The surface this binder covers is part strand and part loop, with aromatic side chains, a glycine-rich stretch and several arginines. It belongs to a DUF1905 domain-containing protein from Actinomycetota, and the binder is a nanobody of 113 residues. Every structure here is computed and every statement about binding is inferred from those structures, with nothing measured.

Target sequence: MDIVFDAELWVWDARRADTWTFVSLPADASDEISDLTEGSRPGFGSVRVRVRVGATTWTTSVFPDKARGCYVLPVKRAVREAEGLHPGDTTAVTLEVLTRPA

Starting nanobody: QVQLQESGGGLVQAGGSLRLSCAASGNSISDDSMGWYRQAPGKEREFVAAIYDVGFPDYADSVKGRFTISRDNAKNTVYLQMNSLKPEDTAVYYCASDNLRYWGQGTQVTVSS

Computed backbone of the complex, before any changes:
């Protein structure tokens, strides 16, 4: 099952040159991920996903951002360069939650 | 499945620095999120820092700006660099795996005033 949404790229700490670029999952996408993983793990809360943005597909994790109350998805530099994406841009995102062996 | 062993603790004066290591054995931790907790006498174990599998760190407010978590997947090891140490940082520091299933035995950090 794919989770599909549009999201804006943002920089976690713009005051740092080596900072991270993310998209935030909307509330409904975040709720869907939370429901799919309900009761599966305590701890740090990351969820493995396969992601498609434009023509690029890769595997990564989404993880909770307590301050924003949603999951966030890191968008690595190689993907941003391949897709011509910059902070402030909006892109369509397709996620597939990956089941991990126990 | 995974065994965790902390090292690098000790006695240090306030304002000093220590670097803790957490060596993992049994399985690779490269796809796992890892973290550090600490427990002072008579207190509950509290979150200190985590590093996600993608390398993004998270910190408790009390240590943000002073502590840095990092990982070296080639050595199957996670580090906690602790700078500007305060007596309040005195605790046993524990390394923990994702889902908090595996814990190390802990390393004592004592910060004297």
């Amino acid at each position: 099952m794919d989770i599909v949404f549009d999201a804006e790229l943002w920089v976690w700490d713009a005051r740092r040159a080596d900072t991270w670029t993310f998209v935030s999952l909307p509330a409904d996408a975040s709720d869907e991920i939370s429901d799919l993983t309900e009761g599966s793990r305590p701890g740090f809360g990351s969820v493995r996903v396969r992601v498609r943005v434009g023509a690029t597909t890769w595997t990564t994790s989404v993880f909770p951002d307590k301050a924003r109350g949603c999951y966030v998805l890191p968008v690595k530099r190689a993907v941003r360069e391949a897709e011509g994406l910059h902070p402030g841009d909006t892109t369509a995102v397709t996620l597939e939650v990956l089941t991990r062996p126990a | 499945q995974v065994q965790l062993q902390e090292s690098g603790g000790g006695l240090v004066q306030a304002g000093g620095s220590l670097r803790l290591s957490c060596a993992a054995s049994g399985n690779s931790i490269s796809d796992d999120s890892m973290g550090w907790y600490r427990q002072a006498p008579g207190k509950e174990r509290e979150f200190v820092a985590a590093i996600y599998d993608v390398g993004f760190p998270d910190y408790a407010d009390s240590v943000k700006g002073r502590f840095t978590i990092s990982r070296d997947n080639a050595k199957n090891t996670v580090y906690l660099q602790m700078n500007s140490l305060k007596p309040e940082d005195t605790a046993v520091y524990y390394c923990a795996s994702d889902n908090l299933r595996y814990w190390g035995q802990g390393t004592q950090v004592t910060v004297s005033s």

Numbering runs sequentially along each chain and follows no antibody scheme. In the starting model, the target's F44 is surrounded by the binder's S33, Y37, F47, A50, Y52 and L100. In CDR2, V54 and F56 lie against a patch formed by the target's W12, W20, F22, F63 and P74. Binder D53 makes a salt bridge with target R48, and binder D98 makes one with target R100. Each candidate is built on the template, meaning the best design so far, and compared with it. Mutations always refer to the binder.

With S97A in CDR3, predicted affinity falls relative to the template. The serine only grazes the target's F44, yet without its hydroxyl the binder has no reliably modelled position. So light a contact does not explain the loss.

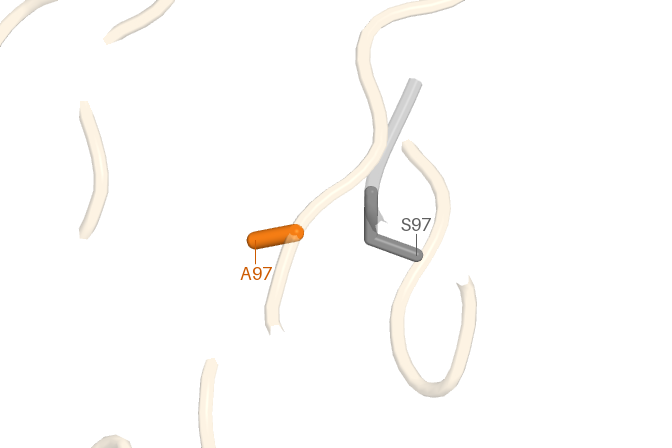
S97A, with no target residue close enough to draw; the close-ups show old side chains in gray, new ones in orange and target residues in blue. Dashes in these pictures mark polar contacts in a single prediction; the description keeps to bonds found in a majority of the models.

The G35E+D98E variant is predicted to bind the target far worse. G35 in CDR1 just reaches target F44, while D98 in CDR3 supplies the salt bridge to target R100, and the variant has no dependable placement. Glutamate at 35 may bring bulk and charge too near an aromatic ring, but the two mutations cannot be judged separately here.

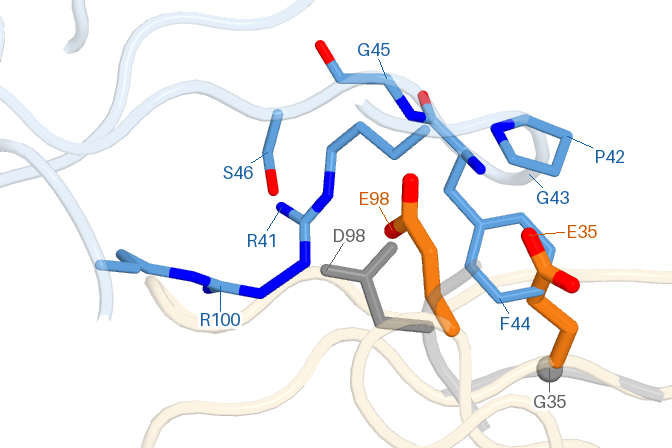
G35E+D98E laid onto the template's pose, with target R41 to S46 and R100.

For D98M, the predicted binding outlook is negative. Methionine has no charge with which to continue the salt bridge to target R100, and the modelled arrangement becomes uncertain. A carboxylate probably suits this position better than a nonpolar chain.

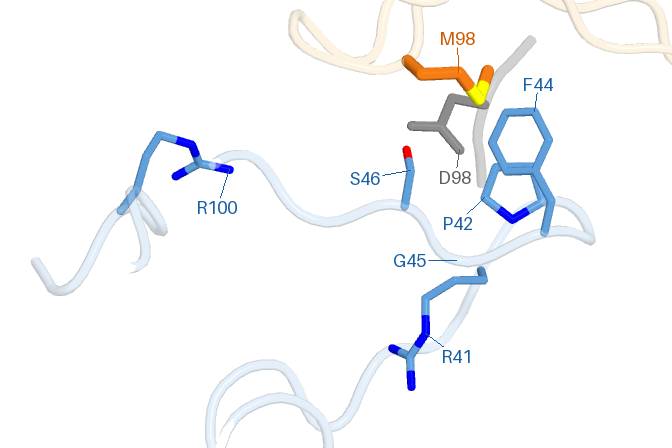
D98M beside target R41, P42, F44, G45, S46 and R100.

The Y52F+S97W variant is expected to associate with the target far less readily than the template does. Y52 in CDR2 rests against target F44, S46 and F63, and phenylalanine keeps its ring but drops its hydroxyl. Tryptophan meanwhile replaces a small serine at the edge of F44. No trustworthy complex emerges, and either crowding or the missing hydroxyl could be responsible.

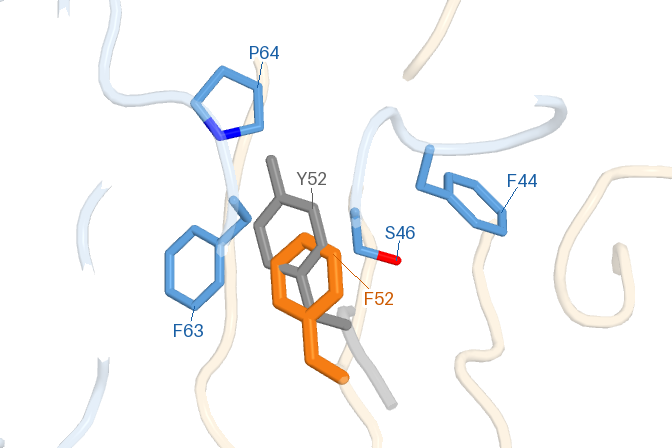
Y52F with target F44, S46, F63 and P64.

In the presence of Y52A+N99Y, predicted binding appears about unchanged. Alanine at 52 keeps the contact with target F63 but gives up F44 and S46. In CDR3, N99 only brushes target R41, P42 and G43, whereas Y99 lies against target R48, L98 and R100. The binder shifts, its D31 gaining a salt bridge to R48 and its D53 a hydrogen bond and close contact with target T60. New contacts seem to offset the lost ones, and the template stays as it is.

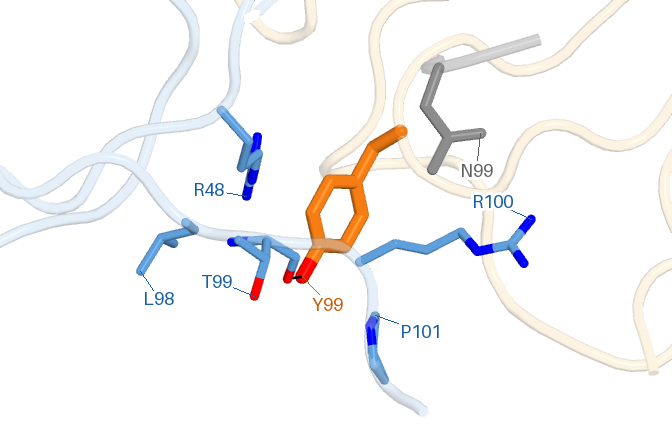
N99Y with target R48, L98, T99, R100 and P101, the old binder laid onto the new pose.

In terms of predicted binding, Y102M makes the binder superior to the template. This CDR3 tyrosine has no consistent contact with the target, and methionine only skims target P42. More happens elsewhere: binder Y37 gains a hydrogen bond to the backbone of target G43, and binder A96 and D98 settle against F44. A slimmer, flexible side chain may let that loop seat more closely, which would make the benefit mostly indirect. Y102M joins the template.

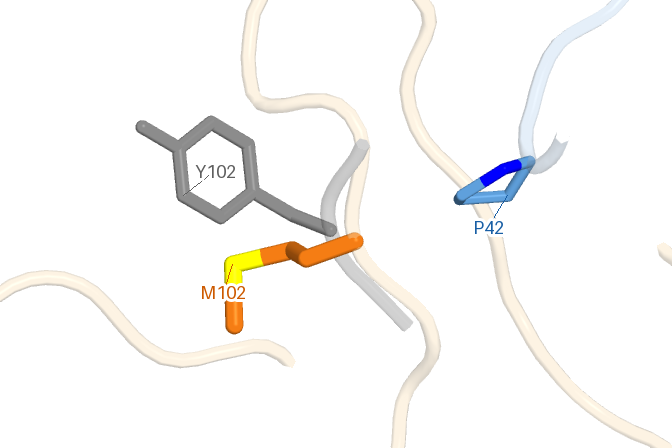
Y102M and target P42, the old binder laid onto the new pose.

With S97A+D98E, predicted affinity rises relative to the template. In the current template, D98 lies along target G43 and F44 and hydrogen-bonds to the backbone of F44 and S46, as well as to the S46 side chain. Glutamate keeps all of this and adds the backbone of G45. A carboxylate is a natural partner for a loop's backbone amides, and the extra methylene plausibly improves its reach.

Residue 97 trades a light touch on F44 for one on P42, which binder A96 now also contacts. Binder D31 gains a backbone hydrogen bond with target R48, and the bond from binder D53 moves from the side chain of target S61 to its backbone. Both mutations are carried forward. Each appears earlier in a losing candidate, so their value seems to depend on their surroundings, and neither can take the credit alone.

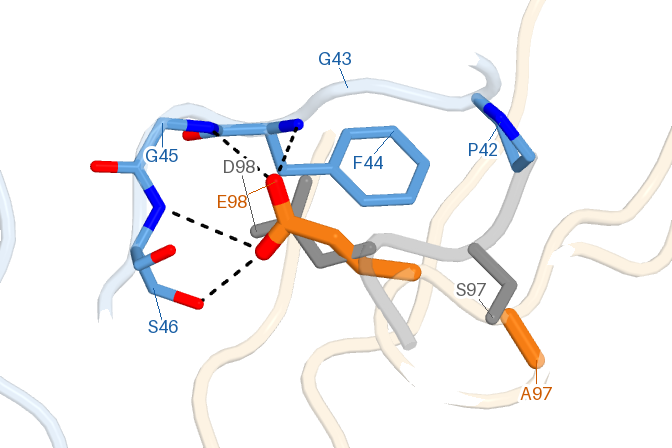
S97A+D98E with target P42, G43, F44, G45 and S46.

The R101E variant is predicted to bind the target worse. Binder R101 in CDR3 sits near the like charge of target R100, so reversing its charge looks attractive. However, the arginine also hydrogen-bonds to the backbone of target P101. Glutamate loses that bond, forms no salt bridge and only grazes target R41 and P42. The hydrogen bond may be worth more than the repulsion costs.

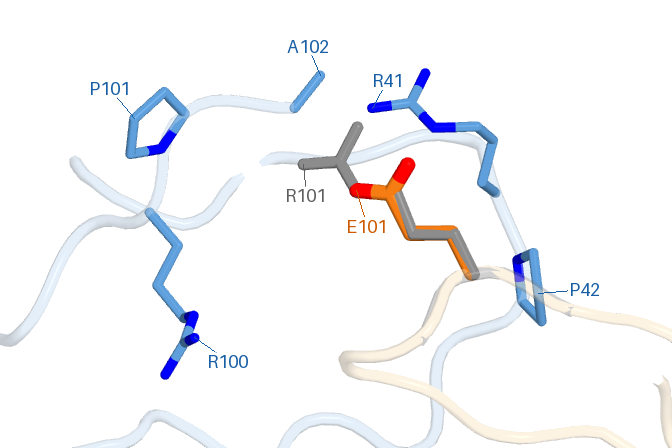
R101E with target R41, P42, R100, P101 and A102.

For Y52E+R101K, the predicted binding outlook is strongly negative. Y52 by now hydrogen-bonds to the backbone of target F44, besides lying against F44, S46 and F63, and glutamate would put a charge among those rings. Lysine keeps the positive charge at 101 but may not reproduce the bond to target P101. The complex cannot be modelled with confidence, so both explanations remain inferences.

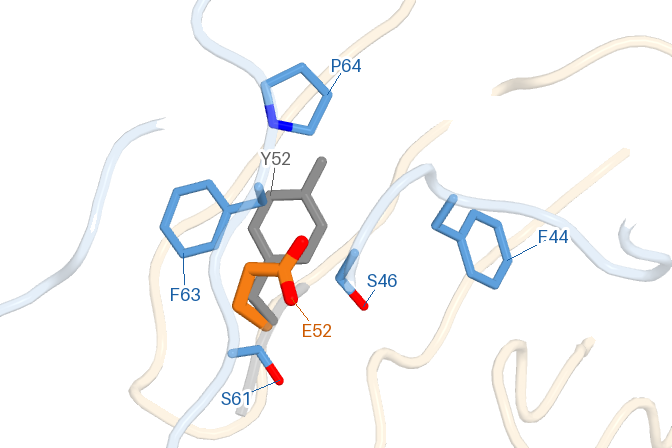
Y52E laid onto the template's pose, with target F44, S46, S61, F63 and P64.

The Y52I+Y59F variant is expected to associate far less readily than the template, and it finds no settled position. Y59 in CDR2 has no lasting target contact, so suspicion falls on position 52, where branched isoleucine replaces a flat, hydrogen-bonding side chain. That is unproven, since this position is never mutated alone and alanine is tolerated there alongside N99Y in a shifted pose.

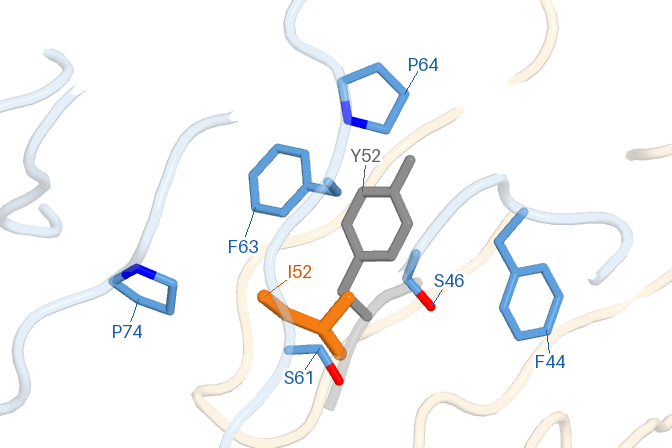
Y52I with target F44, S46, S61, F63, P64 and P74.

In the presence of G55L, predicted binding appears greatly diminished. G55 only brushes target W20, but it sits between V54 and F56, the CDR2 residues that cover the aromatic patch. With leucine, the binder's placement becomes unreliable. Glycine allows backbone angles that other residues disfavor, so it may give this loop the shape its neighbors need.

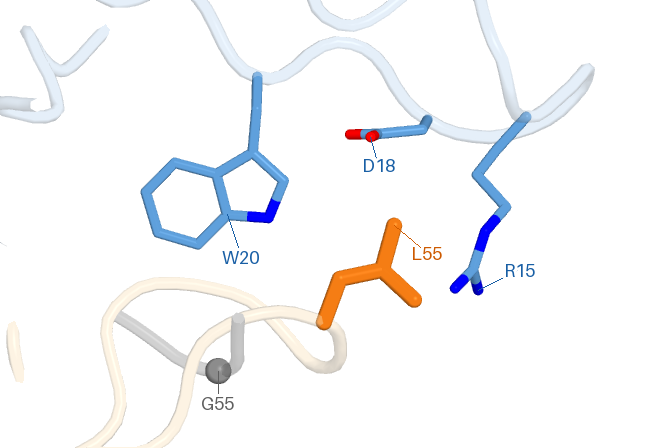
G55L with target R15, D18 and W20.

In terms of predicted binding, V54Y+F56Y makes the binder far inferior to the template. V54 fits against target W20, F63 and P74 and makes a backbone hydrogen bond with W20, while F56 meets W12, W20, F22 and F63. The variant yields no credible arrangement. Both mutations add size and a hydroxyl, which a snug, nonpolar patch may be unable to accommodate.

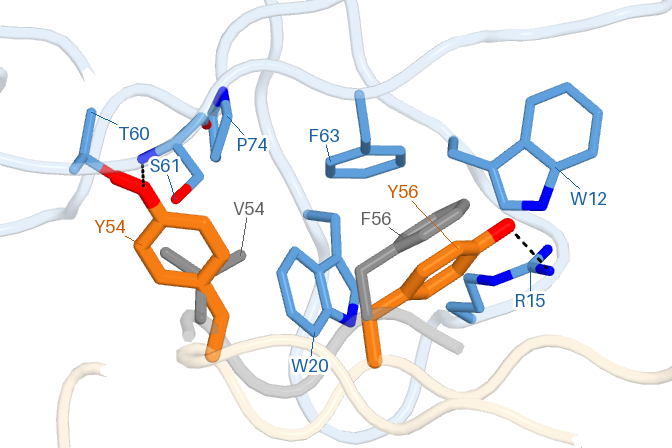
V54Y+F56Y with target W12, R15, W20, T60, S61, F63 and P74.

With A50V+D58N, both in CDR2, predicted affinity increases relative to the template. Valine keeps alanine's contact with target F44 and offers the ring more nonpolar surface. Position 58 loses its charge and exchanges a slight contact with target K66 for one with P64. Binder E98 now also rests against S46, while Y52 loses both its contact and its hydrogen bond with F44. Better filling around F44 is a plausible reason for the gain, though neither mutation is tested alone. Both enter the template.

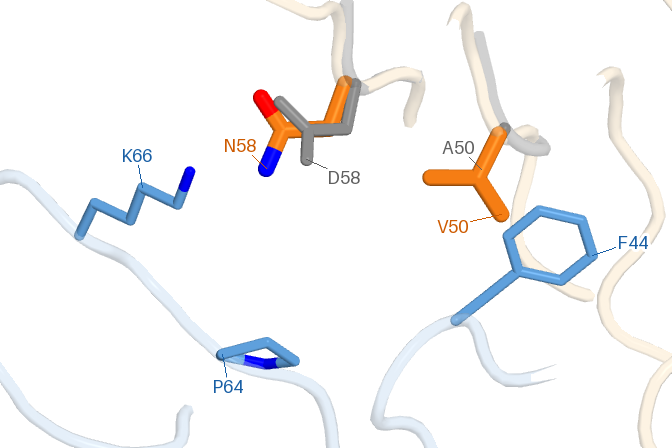
A50V+D58N with target F44, P64 and K66.

The F56S+N99D variant is predicted to bind the target far worse, with no clear modelled position. Serine removes the ring that meets target W12, W20, F22 and F63. N99 only skims target R48 and R100, and an aspartate near those arginines does not rescue the design. Losing the ring is the likelier cause, although the pairing leaves that open.

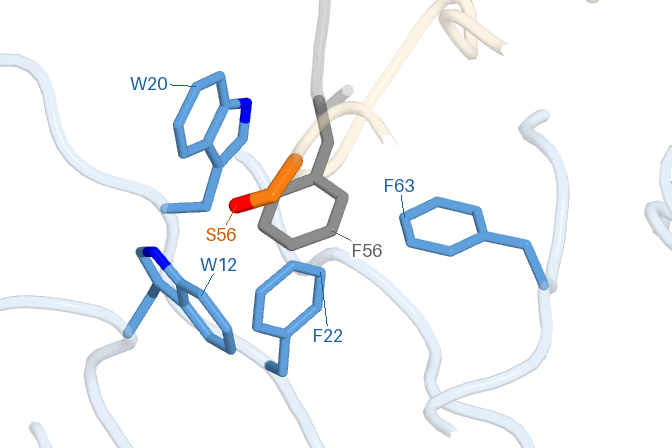
F56S laid onto the template's pose, with target W12, W20, F22 and F63.

For A97F, the predicted binding outlook is strongly negative. Alanine lightly touches target P42, whereas phenylalanine makes no stable target contact. Binder R101 gains contact with target R41, but A96 leaves P42, and over in CDR2, D53 and V54 lose their hydrogen bonds with S61 and W20. A large ring at 97 probably disturbs how the whole binder sits, which would also fit the earlier candidate containing S97W.

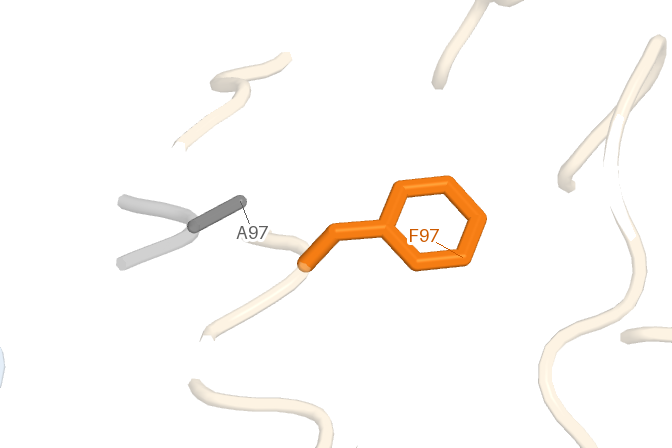
A97F, with no target residue close enough to draw.

The G35S+G55D variant is expected to associate far less readily than the template. The glycines lightly touch target F44 and W20 respectively, and neither replacement keeps a consistent contact. The binder shifts, D31 losing its backbone bond with target R48, Y52 leaving S46 and F56 leaving F63. Binder R101 also comes near the like charge of target R41. G55L suggests that changing position 55 could be enough to cause the loss, while the share of G35S is unknown.

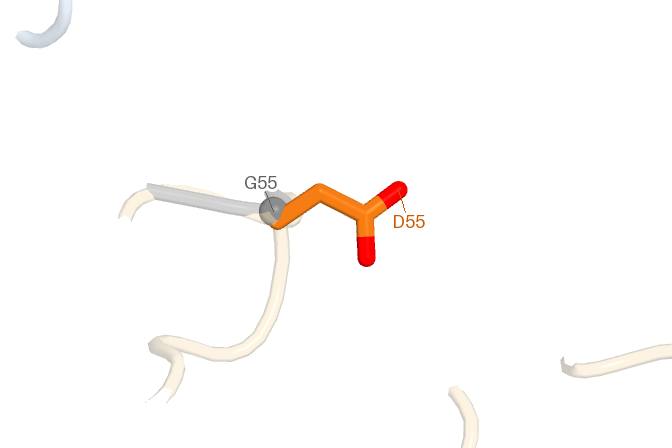
G55D, the old binder laid onto the new pose, with no target residue close enough to draw.

The best design overall is the template carrying A50V+D58N+S97A+D98E+Y102M. It is predicted to bind far better than the starting nanobody, and its interface is modelled with confidence.

Final sequence: QVQLQESGGGLVQAGGSLRLSCAASGNSISDDSMGWYRQAPGKEREFVAVIYDVGFPNYADSVKGRFTISRDNAKNTVYLQMNSLKPEDTAVYYCAAENLRMWGQGTQVTVSS

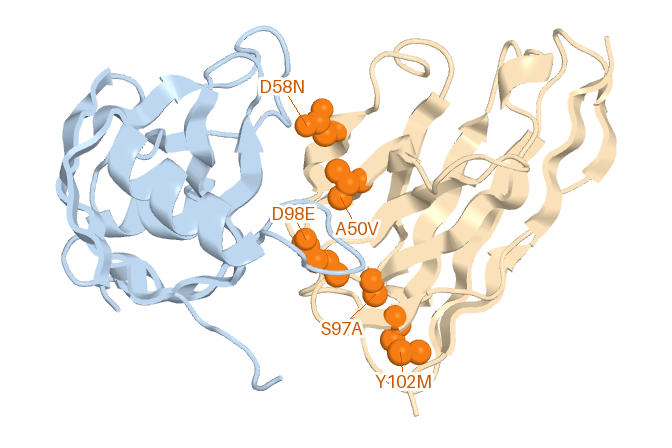
The whole final complex, with the target in pale blue, the binder in pale orange and side chains that differ from the start as orange spheres.

The predictions favor a binder that holds two parts of this target. At the loop from P42 to S46, they favor enclosing target F44 with aromatic side chains at binder 37 and 47 and small nonpolar ones at 50 and 96. A carboxylate at 98, glutamate in the best design, bonds to the loop's backbone, while binder S33 bonds to S46 and W103 covers P42. At the target's patch of W12, W20, F22, F63 and P74, they favor a compact nonpolar residue at 54, glycine at 55 and phenylalanine at 56, with Y52 spanning target S46 and F63. Binder D31 and D53 engage target R48, and the models prefer a small residue at 97, arginine over glutamate at 101 and methionine over tyrosine at 102.

The clearest things to avoid, according to the predictions, are bulk at 55 or 97, loss of the acid at 98 and charge reversal at 101. Replacing G35, V54, F56 or Y52 also looks risky, though that evidence comes only from paired mutations.